# Editing a minibinder against a Synechococcus antitoxin domain

The target is an antitoxin Xre/MbcA/ParS toxin-binding domain-containing protein from an unclassified Synechococcus, and the sequence used may be just one domain of it.

Target sequence: MPSPLQWHEAPLAVRMDLLRRGVPANWLRQSEQAMTLTRSSLCNLLGLKVSTVNRKLLKRCLLNPDESERLMGLQHLIGQVEAVVRDCGDGSRFDAGRWLADWLQRPNRALGGDLPAEFMDTAVGREQVGRLIGAQRSGSYM

Starting binder, 82 residues: SERIKERLDKLLEKLYEEMEKVQVAFVTEYFKVTIAIYKSEDEEEKEELSEFKKKSEKAYEEYQRAMEKLMDILEELLEELD

Predicted structure:
Amino acid sequence: MPSPLQWHEAPLAVRMDLLRRGVPANWLRQSEQAMTLTRSSLCNLLGLKVSTVNRKLLKRCLLNPDESERLMGLQHLIGQVEAVVRDCGDGSRFDAGRWLADWLQRPNRALGGDLPAEFMDTAVGREQVGRLIGAQRSGSYM
Amino acid sequence: SERIKERLDKLLEKLYEEMEKVQVAFVTEYFKVTIAIYKSEDEEEKEELSEFKKKSEKAYEEYQRAMEKLMDILEELLEELD
Repeated sequence: MPSPLQWHEAPLAVRMDLLRRGVPANWLRQSEQAMTLTRSSLCNLLGLKVSTVNRKLLKRCLLNPDESERLMGLQHLIGQVEAVVRDCGDGSRFDAGRWLADWLQRPNRALGGDLPAEFMDTAVGREQVGRLIGAQRSGSYM
Repeated sequence: SERIKERLDKLLEKLYEEMEKVQVAFVTEYFKVTIAIYKSEDEEEKEELSEFKKKSEKAYEEYQRAMEKLMDILEELLEELD
């Protein structure tokens, strides 16, 4: 799987080309490890059916475009966190995946006290989460 | 009979594992080649990389079809042992 930063910084046209074809279901296992999440928790976060994911992992299938966009949308957000930390000059030891997993579970004032995790199951919701991460850069980091 | 069934199950599992390795490698390299096409400022290089990408896709599809046929045969053999 491309690193979060590689995916985040890849041209939009390149990302679209791969998503339209589908990404390996195996890449979901790498996100589980990066975020220290169970498969059930990761699927629930992204609005994926665990049974569908388990079948595709067993059969070594590609995710379909919608499933691929959900997984790689998460990868994009982790890459955004990495980019922010890199720009602060000390990102080489920062665990962006684990930080994001924790941060998604914290009530957020810009969401009226809702958890950012509740927004991760739709493309528009992930886009809003991305804006919130970007806003961290203009204020105090964290 | 149960010994043969167990060995066929292990073979099938191993073949799925190897197919997954090839798939992950192919998709990873496909992504890298697509970036190279996008970033190139040389039209001749873009055409060469695009042709390589097409040929690699076709070769991968042929590999996938051959592996699916093999897996189907092995699964039928397992069913016959039931």

The site spanned helices and loops of the target. It included a nonpolar patch (P2, W7, A10, P11, V14 and L18), the charged pair D17 and R21, a stretch around P24, N26 and W27, and the segment from K59 to L62. The binder lay against it mainly through helix 1, with helix 2 adding salt bridges.

All structures and binding effects here were computed, not measured. Each trial was made on, and compared with, the best design so far, called the parent sequence.

## Trial 1: M19R

M19R raised predicted affinity. On the binder's helix 1, M19 had made no steady contact, whereas arginine hydrogen-bonded to the backbone of the target's K59. Its long, donor-rich side chain suits an exposed backbone carbonyl, which may explain the gain despite some lost contacts with the target's N26 and A13. The edit was kept.

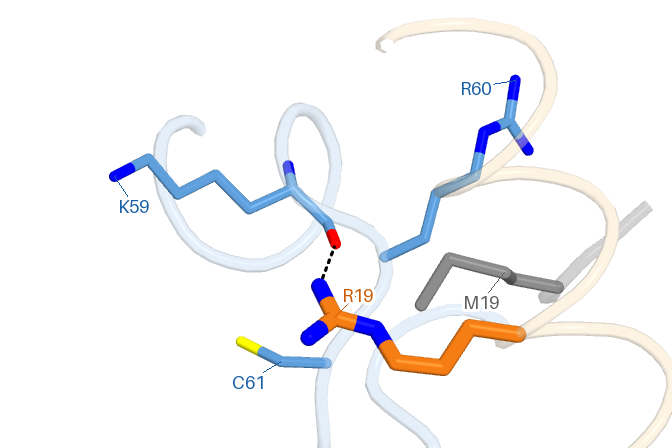
M19R beside the target's K59, R60 and C61, with the old side chain gray, the new one orange and target residues blue. Only one of the repeated predictions is pictured each time, with dashes for its possible hydrogen bonds; the text counts only contacts that most of the models share.

## Trial 2: F26Y and Y30F

Together, F26Y and Y30F left predicted affinity about the same. Both rings at binder position 26 rested against the target's R21. Removing the hydroxyl at position 30 cost a hydrogen bond to the target's D17, but phenylalanine added packing on L18, so the changes may have offset each other. The parent sequence stayed.

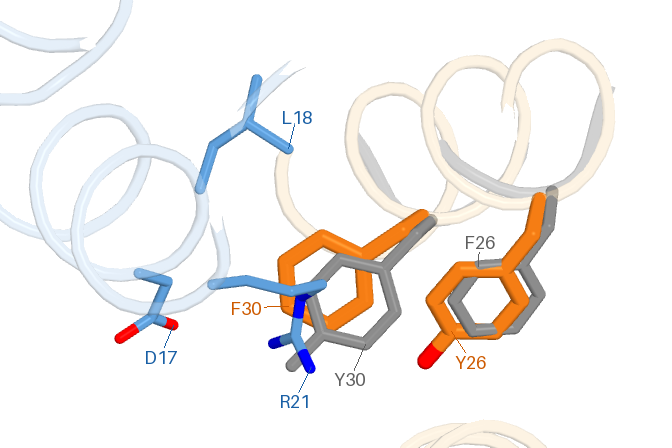
F26Y and Y30F near the target's D17, L18 and R21.

## Trial 3: F26P

The F26P variant was expected to be a far weaker binder. F26 had lain against the target's R21, and with proline the binder could not be placed reliably at all. Proline lacks the backbone NH that a helix needs, so it probably disrupted helix 1. It was discarded.

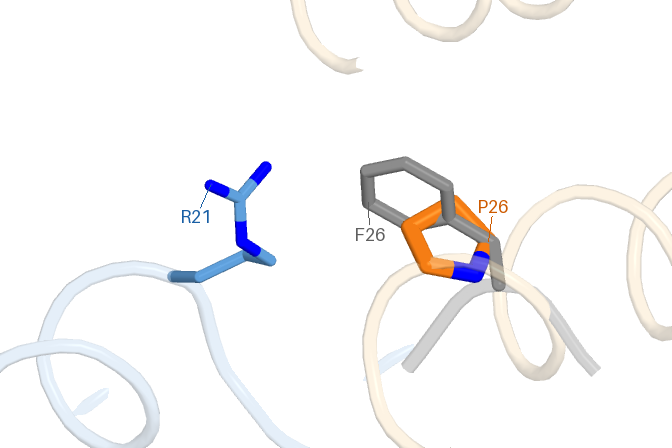
F26P beside the target's R21.

## Trial 4: Y30H and I35L

With Y30H and I35L, predicted affinity was higher. The smaller histidine preserved the hydrogen bond to the target's D17, and the binder's T34, a turn away, now bonded to and packed against D17 too. Leucine kept isoleucine's contact with the target's V14 and also reached P11. Either edit could have been responsible, and both were carried forward.

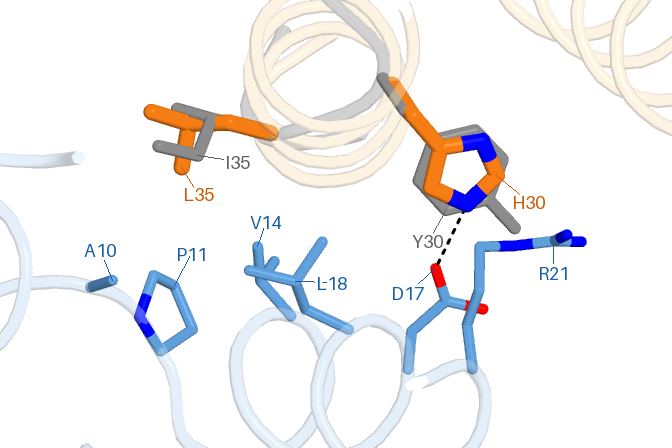
Y30H and I35L with the target's P11, V14, D17 and R21.

## Trial 5: Q23F and F31I

Predicted affinity fell sharply with Q23F and F31I, and no dependable bound arrangement emerged. The binder's Q23 had hydrogen-bonded to the backbone of the target's R60, while F31 had spanned P2, W7, A10, V14 and L18. A ring might have crowded the first spot, or isoleucine underfilled the second. Neither was kept.

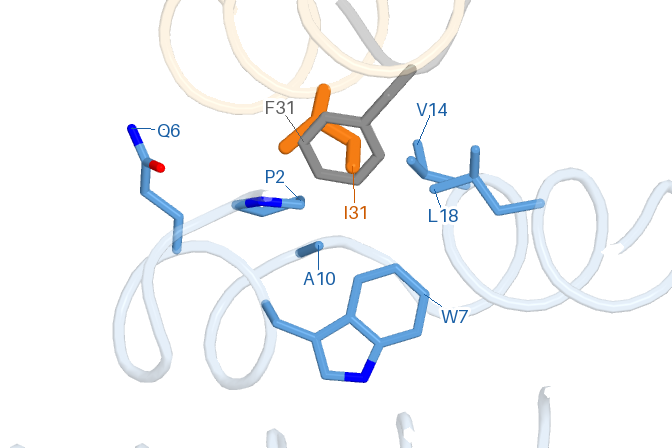
F31I among the target's P2, W7, A10, V14 and L18.

## Trial 6: M67I

M67I made no real difference to predicted affinity. Neither side chain at this helix 2 position had steady contact with the target. A salt bridge from the binder's E75 to the target's K59 disappeared without evident cost, and the parent sequence was unchanged.

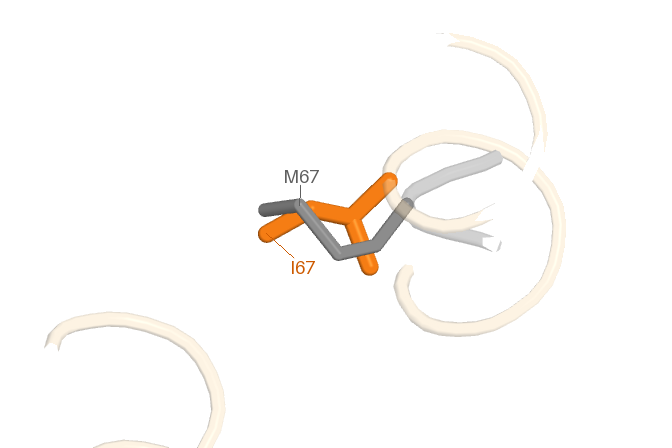
M67I, with no target residue close enough to draw.

## Trial 7: F31Y and E57N

F31Y with E57N gave what was expected to be a weaker binder. Tyrosine retained most of the nonpolar patch but lost the target's L18. On helix 2, asparagine avoided E57's like-charge approach to the target's D17, but reduced the salt bridge with R21 to a neutral hydrogen bond. Either loss could have mattered, and the pair was dropped.

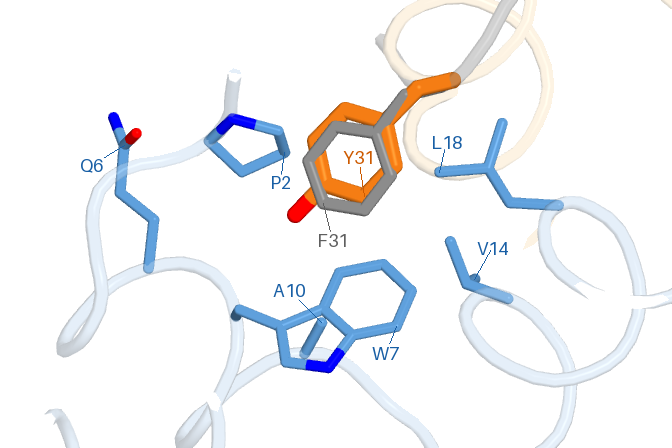
F31Y with the target's P2, W7, A10, V14 and L18.

## Trial 8: Q23S

Q23S was expected to make a stronger binder. Glutamine had bonded to the backbone of the target's R60 and packed against C61 and L62, while serine only grazed P24 and L62. The contacts do not explain the gain, though a small residue may have let the helix settle more comfortably. S23 joined the parent sequence.

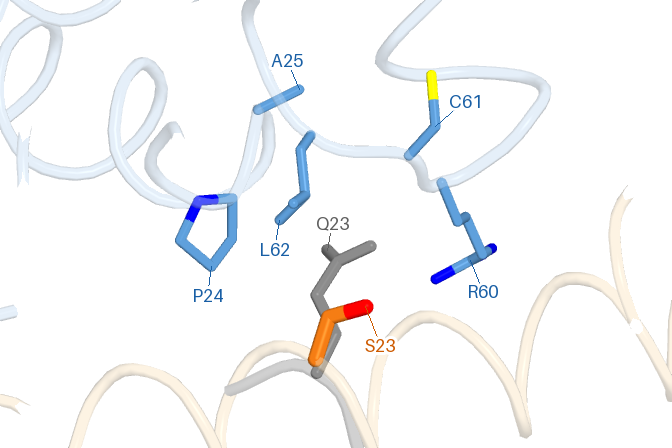
Q23S near the target's P24, R60, C61 and L62.

## Trial 9: H30W and T34F

Predicted affinity was much lower after H30W and T34F. Tryptophan gave up histidine's hydrogen bond to the target's D17 and made only glancing contact. Phenylalanine added the target's A13 to threonine's contacts, but the binder's L35 lost V14. Large rings on adjacent turns may have crowded the surface around D17. Both were rejected.

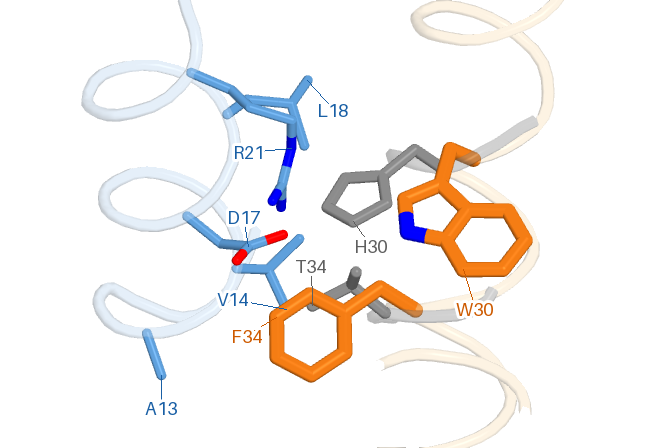
H30W and T34F with the target's A13, V14, D17 and R21.

## Trial 10: V24N and E61D

The combination of V24N and E61D had higher predicted affinity. Asparagine packed against the target's P24 as valine had, and added a hydrogen bond to W27, whose ring NH can donate to an amide oxygen. On helix 2, the shorter aspartate maintained the salt bridge to the target's R21. The new bond is a plausible cause, but the edits were not tested separately. Both were kept.

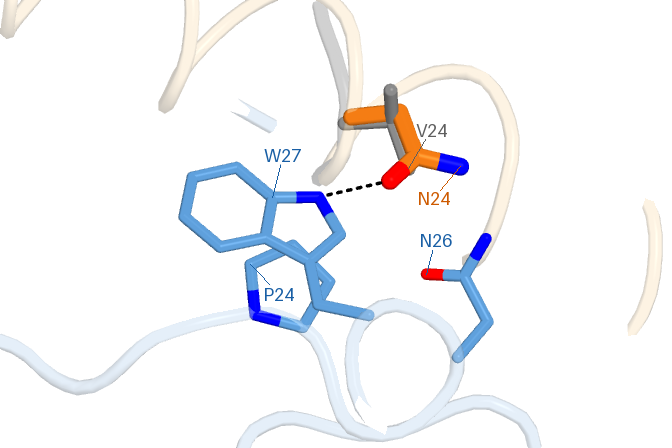
V24N beside the target's P24, N26 and W27.

## Trial 11: H30K and K53F

H30K and K53F lowered predicted affinity. K30 formed a salt bridge with the target's D17 but also brought positive charge close to R21. Phenylalanine on helix 2 abandoned K53's own bridge to D17, and the binder's F26, T34 and L35 lost packing. The pair seems to have relocated a bridge while adding repulsion, and it was set aside.

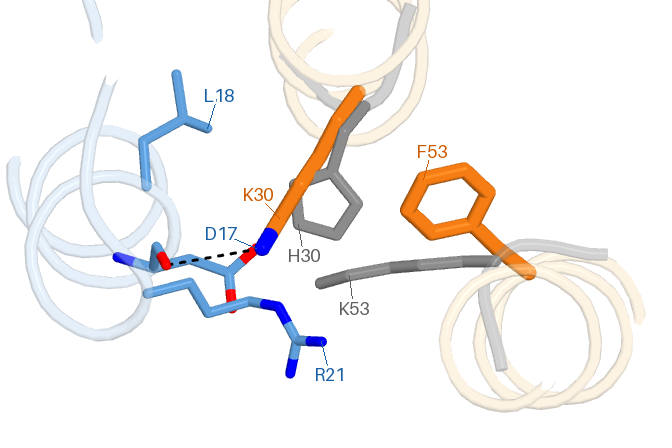
H30K and K53F with the target's D17, L18 and R21.

## Trial 12: T34K

On its own, T34K was expected to weaken binding. Like threonine, lysine packed against the target's V14 and D17, but it formed no salt bridge with the nearby acid. The binder's H30 lost its bond to D17 and L35 lost V14, suggesting that the longer side chain disturbed its neighbours. T34 remained.

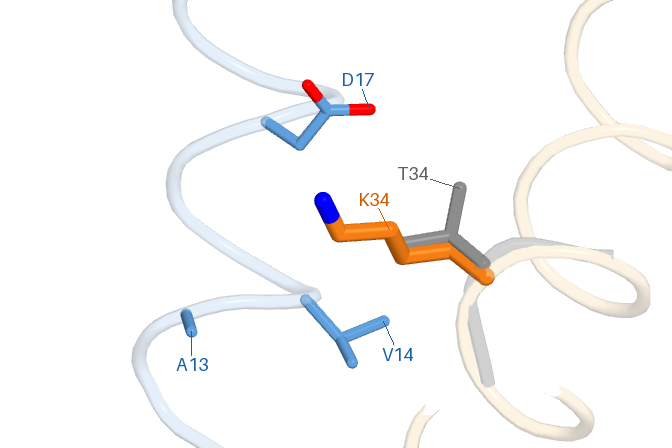
T34K near the target's A13, V14 and D17.

## Trial 13: Y38V and M67I

Predicted affinity barely moved with Y38V and M67I. Valine covered the target's P11 and V14 just as tyrosine had, and binder position 67 again lacked steady contact. Since M67I alone had been neutral, position 38 apparently did not need a ring. The parent sequence stood.

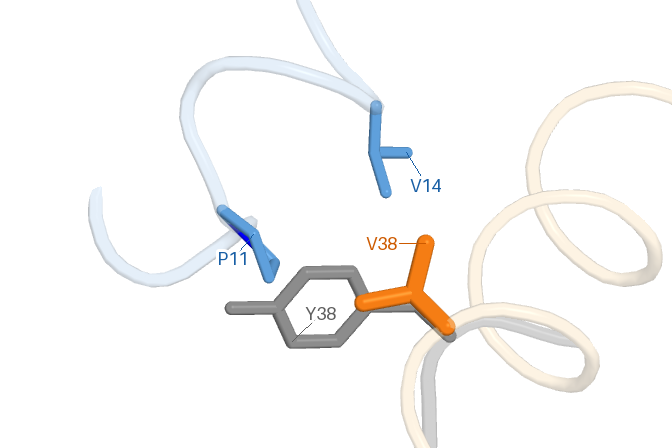
Y38V beside the target's P11 and V14.

## Trial 14: F31Q and D61Q

A far weaker binder was predicted from F31Q and D61Q. Where phenylalanine had filled the target's nonpolar patch, polar glutamine merely brushed it. Q61 lost aspartate's salt bridge to the target's R21, although the binder's H30 picked up a hydrogen bond there. Packing and charge pairing suffered together, so the blame cannot be divided. Neither edit was retained.

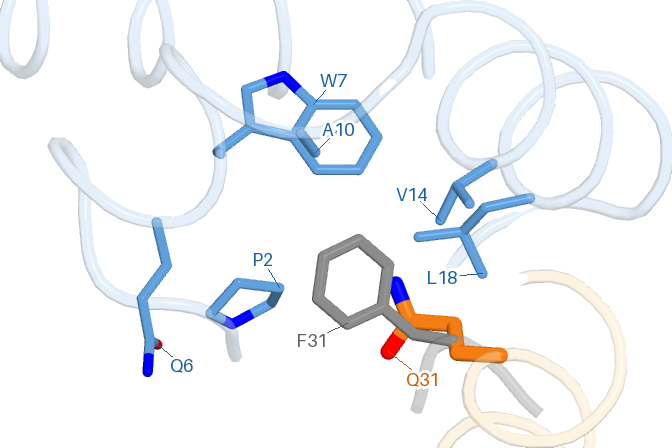
F31Q among the target's P2, W7, V14 and L18.

## Trial 15: Q64W

Q64W reduced predicted affinity. Glutamine on helix 2 had scarcely reached the target's L62, whereas tryptophan packed against both C61 and L62, and further contacts appeared elsewhere. These additions do not account for the decline, though the bulky ring may have fitted awkwardly against the loop. Q64 stayed.

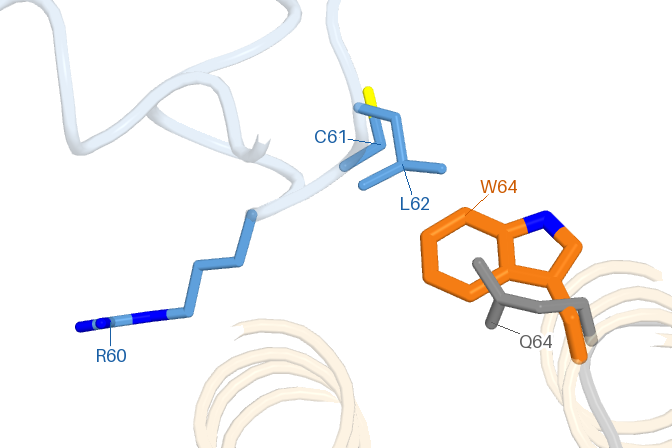
Q64W next to the target's R60, C61 and L62.

## Trial 16: L35D and E75W

With L35D and E75W, predicted affinity dropped steeply. Aspartate all but lost leucine's contacts with the target's P11 and V14, and tryptophan forfeited E75's salt bridge to K59. That bridge had vanished harmlessly in trial 6, which makes a charge beside the nonpolar patch the likelier cause. The pair was discarded.

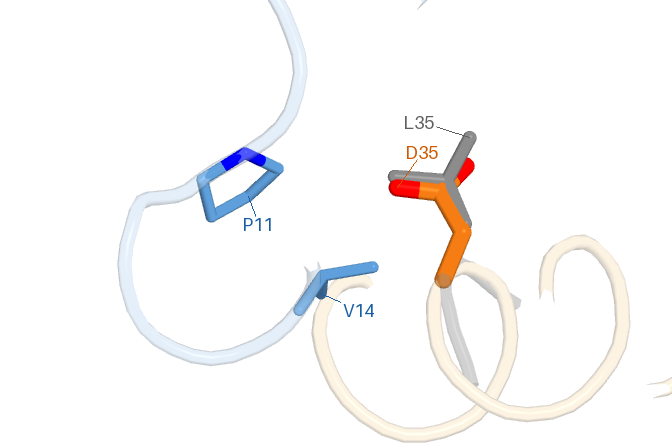
L35D beside the target's P11 and V14.

## Trial 17: E76D

E76D left predicted affinity essentially unchanged. Neither acid at this helix 2 position engaged the target steadily, so the shorter side chain had little to alter at the interface. It was not adopted.

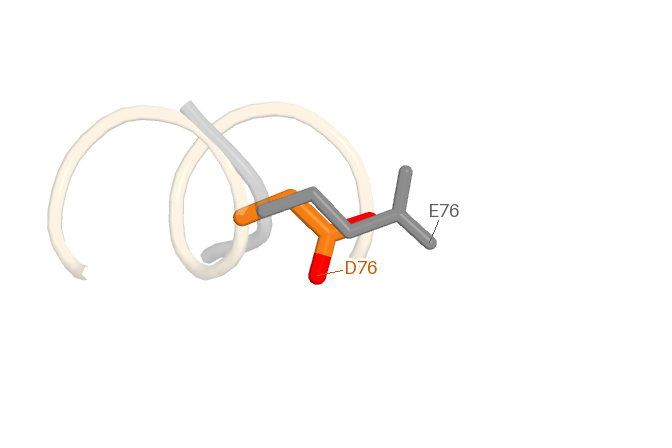
E76D, with no target residue near enough to show.

## Trial 18: E20D and E57D

The variant carrying E20D and E57D was expected to be a weaker binder. D20 still touched the target's R60 but lost glutamate's salt bridge to it and the packing on N26. The binder's Y16 also slipped off R60. D57 kept its bridge to the target's R21, so insufficient reach at position 20 seems the more likely explanation. Both glutamates were retained.

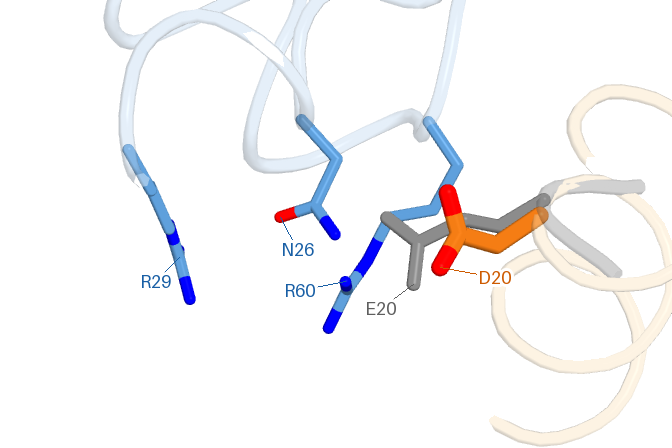
E20D with the target's N26, R29 and R60.

## Trial 19: L70K

Predicted affinity was much the same with L70K. Neither leucine nor lysine on this part of helix 2 held any steady contact with the target, and extra packing elsewhere on its R60 and C61 brought no clear benefit. The parent sequence was left as it was.

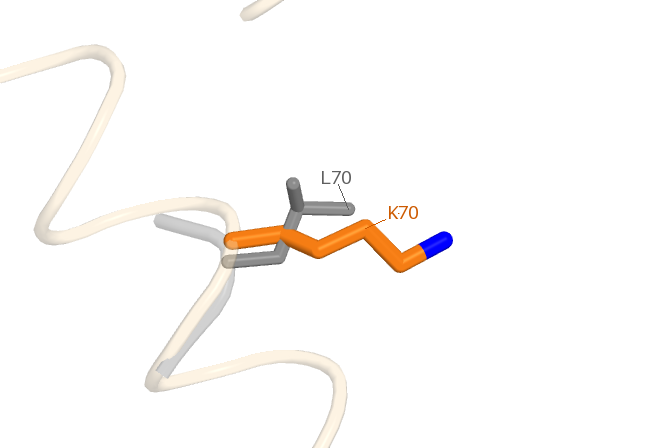
L70K, with no target residue within drawing range.

## The final design

The best design came from trial 10 and carried M19R, Q23S, V24N, Y30H, I35L and E61D. It was expected to be a far stronger binder than the starting design, and its interface was modelled with confidence.

Final sequence: SERIKERLDKLLEKLYEEREKVSNAFVTEHFKVTLAIYKSEDEEEKEELSEFKKKSEKAYDEYQRAMEKLMDILEELLEELD

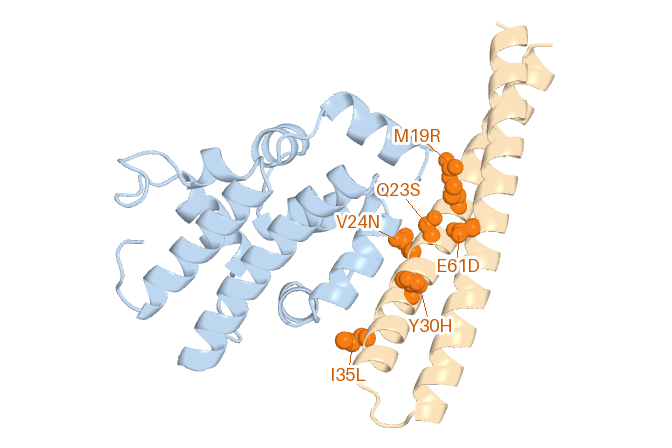
The final complex, with the target pale blue, the binder pale orange and the side chains that differ from the start as orange spheres.

## What this target wants from a binder

The predictions favor nonpolar side chains along helix 1: F31 across the target's nonpolar patch, V27 against L18, P24 and W27, and L35 on P11 and V14, where position 38 accepted either tyrosine or valine. Every replacement of F31 lowered predicted affinity, though each came with another edit.

Around the target's D17, they favor compact polar residues, H30 and T34, with K53 supplying the opposite charge. The target's R21 was met by the ring of F26 and by acids at binder positions 57 and 61. Elsewhere, the preferred design had N24 bonding to the target's W27, R19 reaching the K59 backbone, a small serine at 23, and a full-length glutamate at 20 pairing with R60 beside the binder's Y16.

They argue against proline within helix 1, lysine at 34 and tryptophan at 64 and, less directly, against charge at 35, large rings together at 30 and 34, and removing the bridges to D17, R21 or R60. Edits at binder positions 67, 70 and 76 mattered little. Extra contacts alone did not ensure higher predicted affinity, and the better bet appears to be a side chain that fits without displacing its neighbours.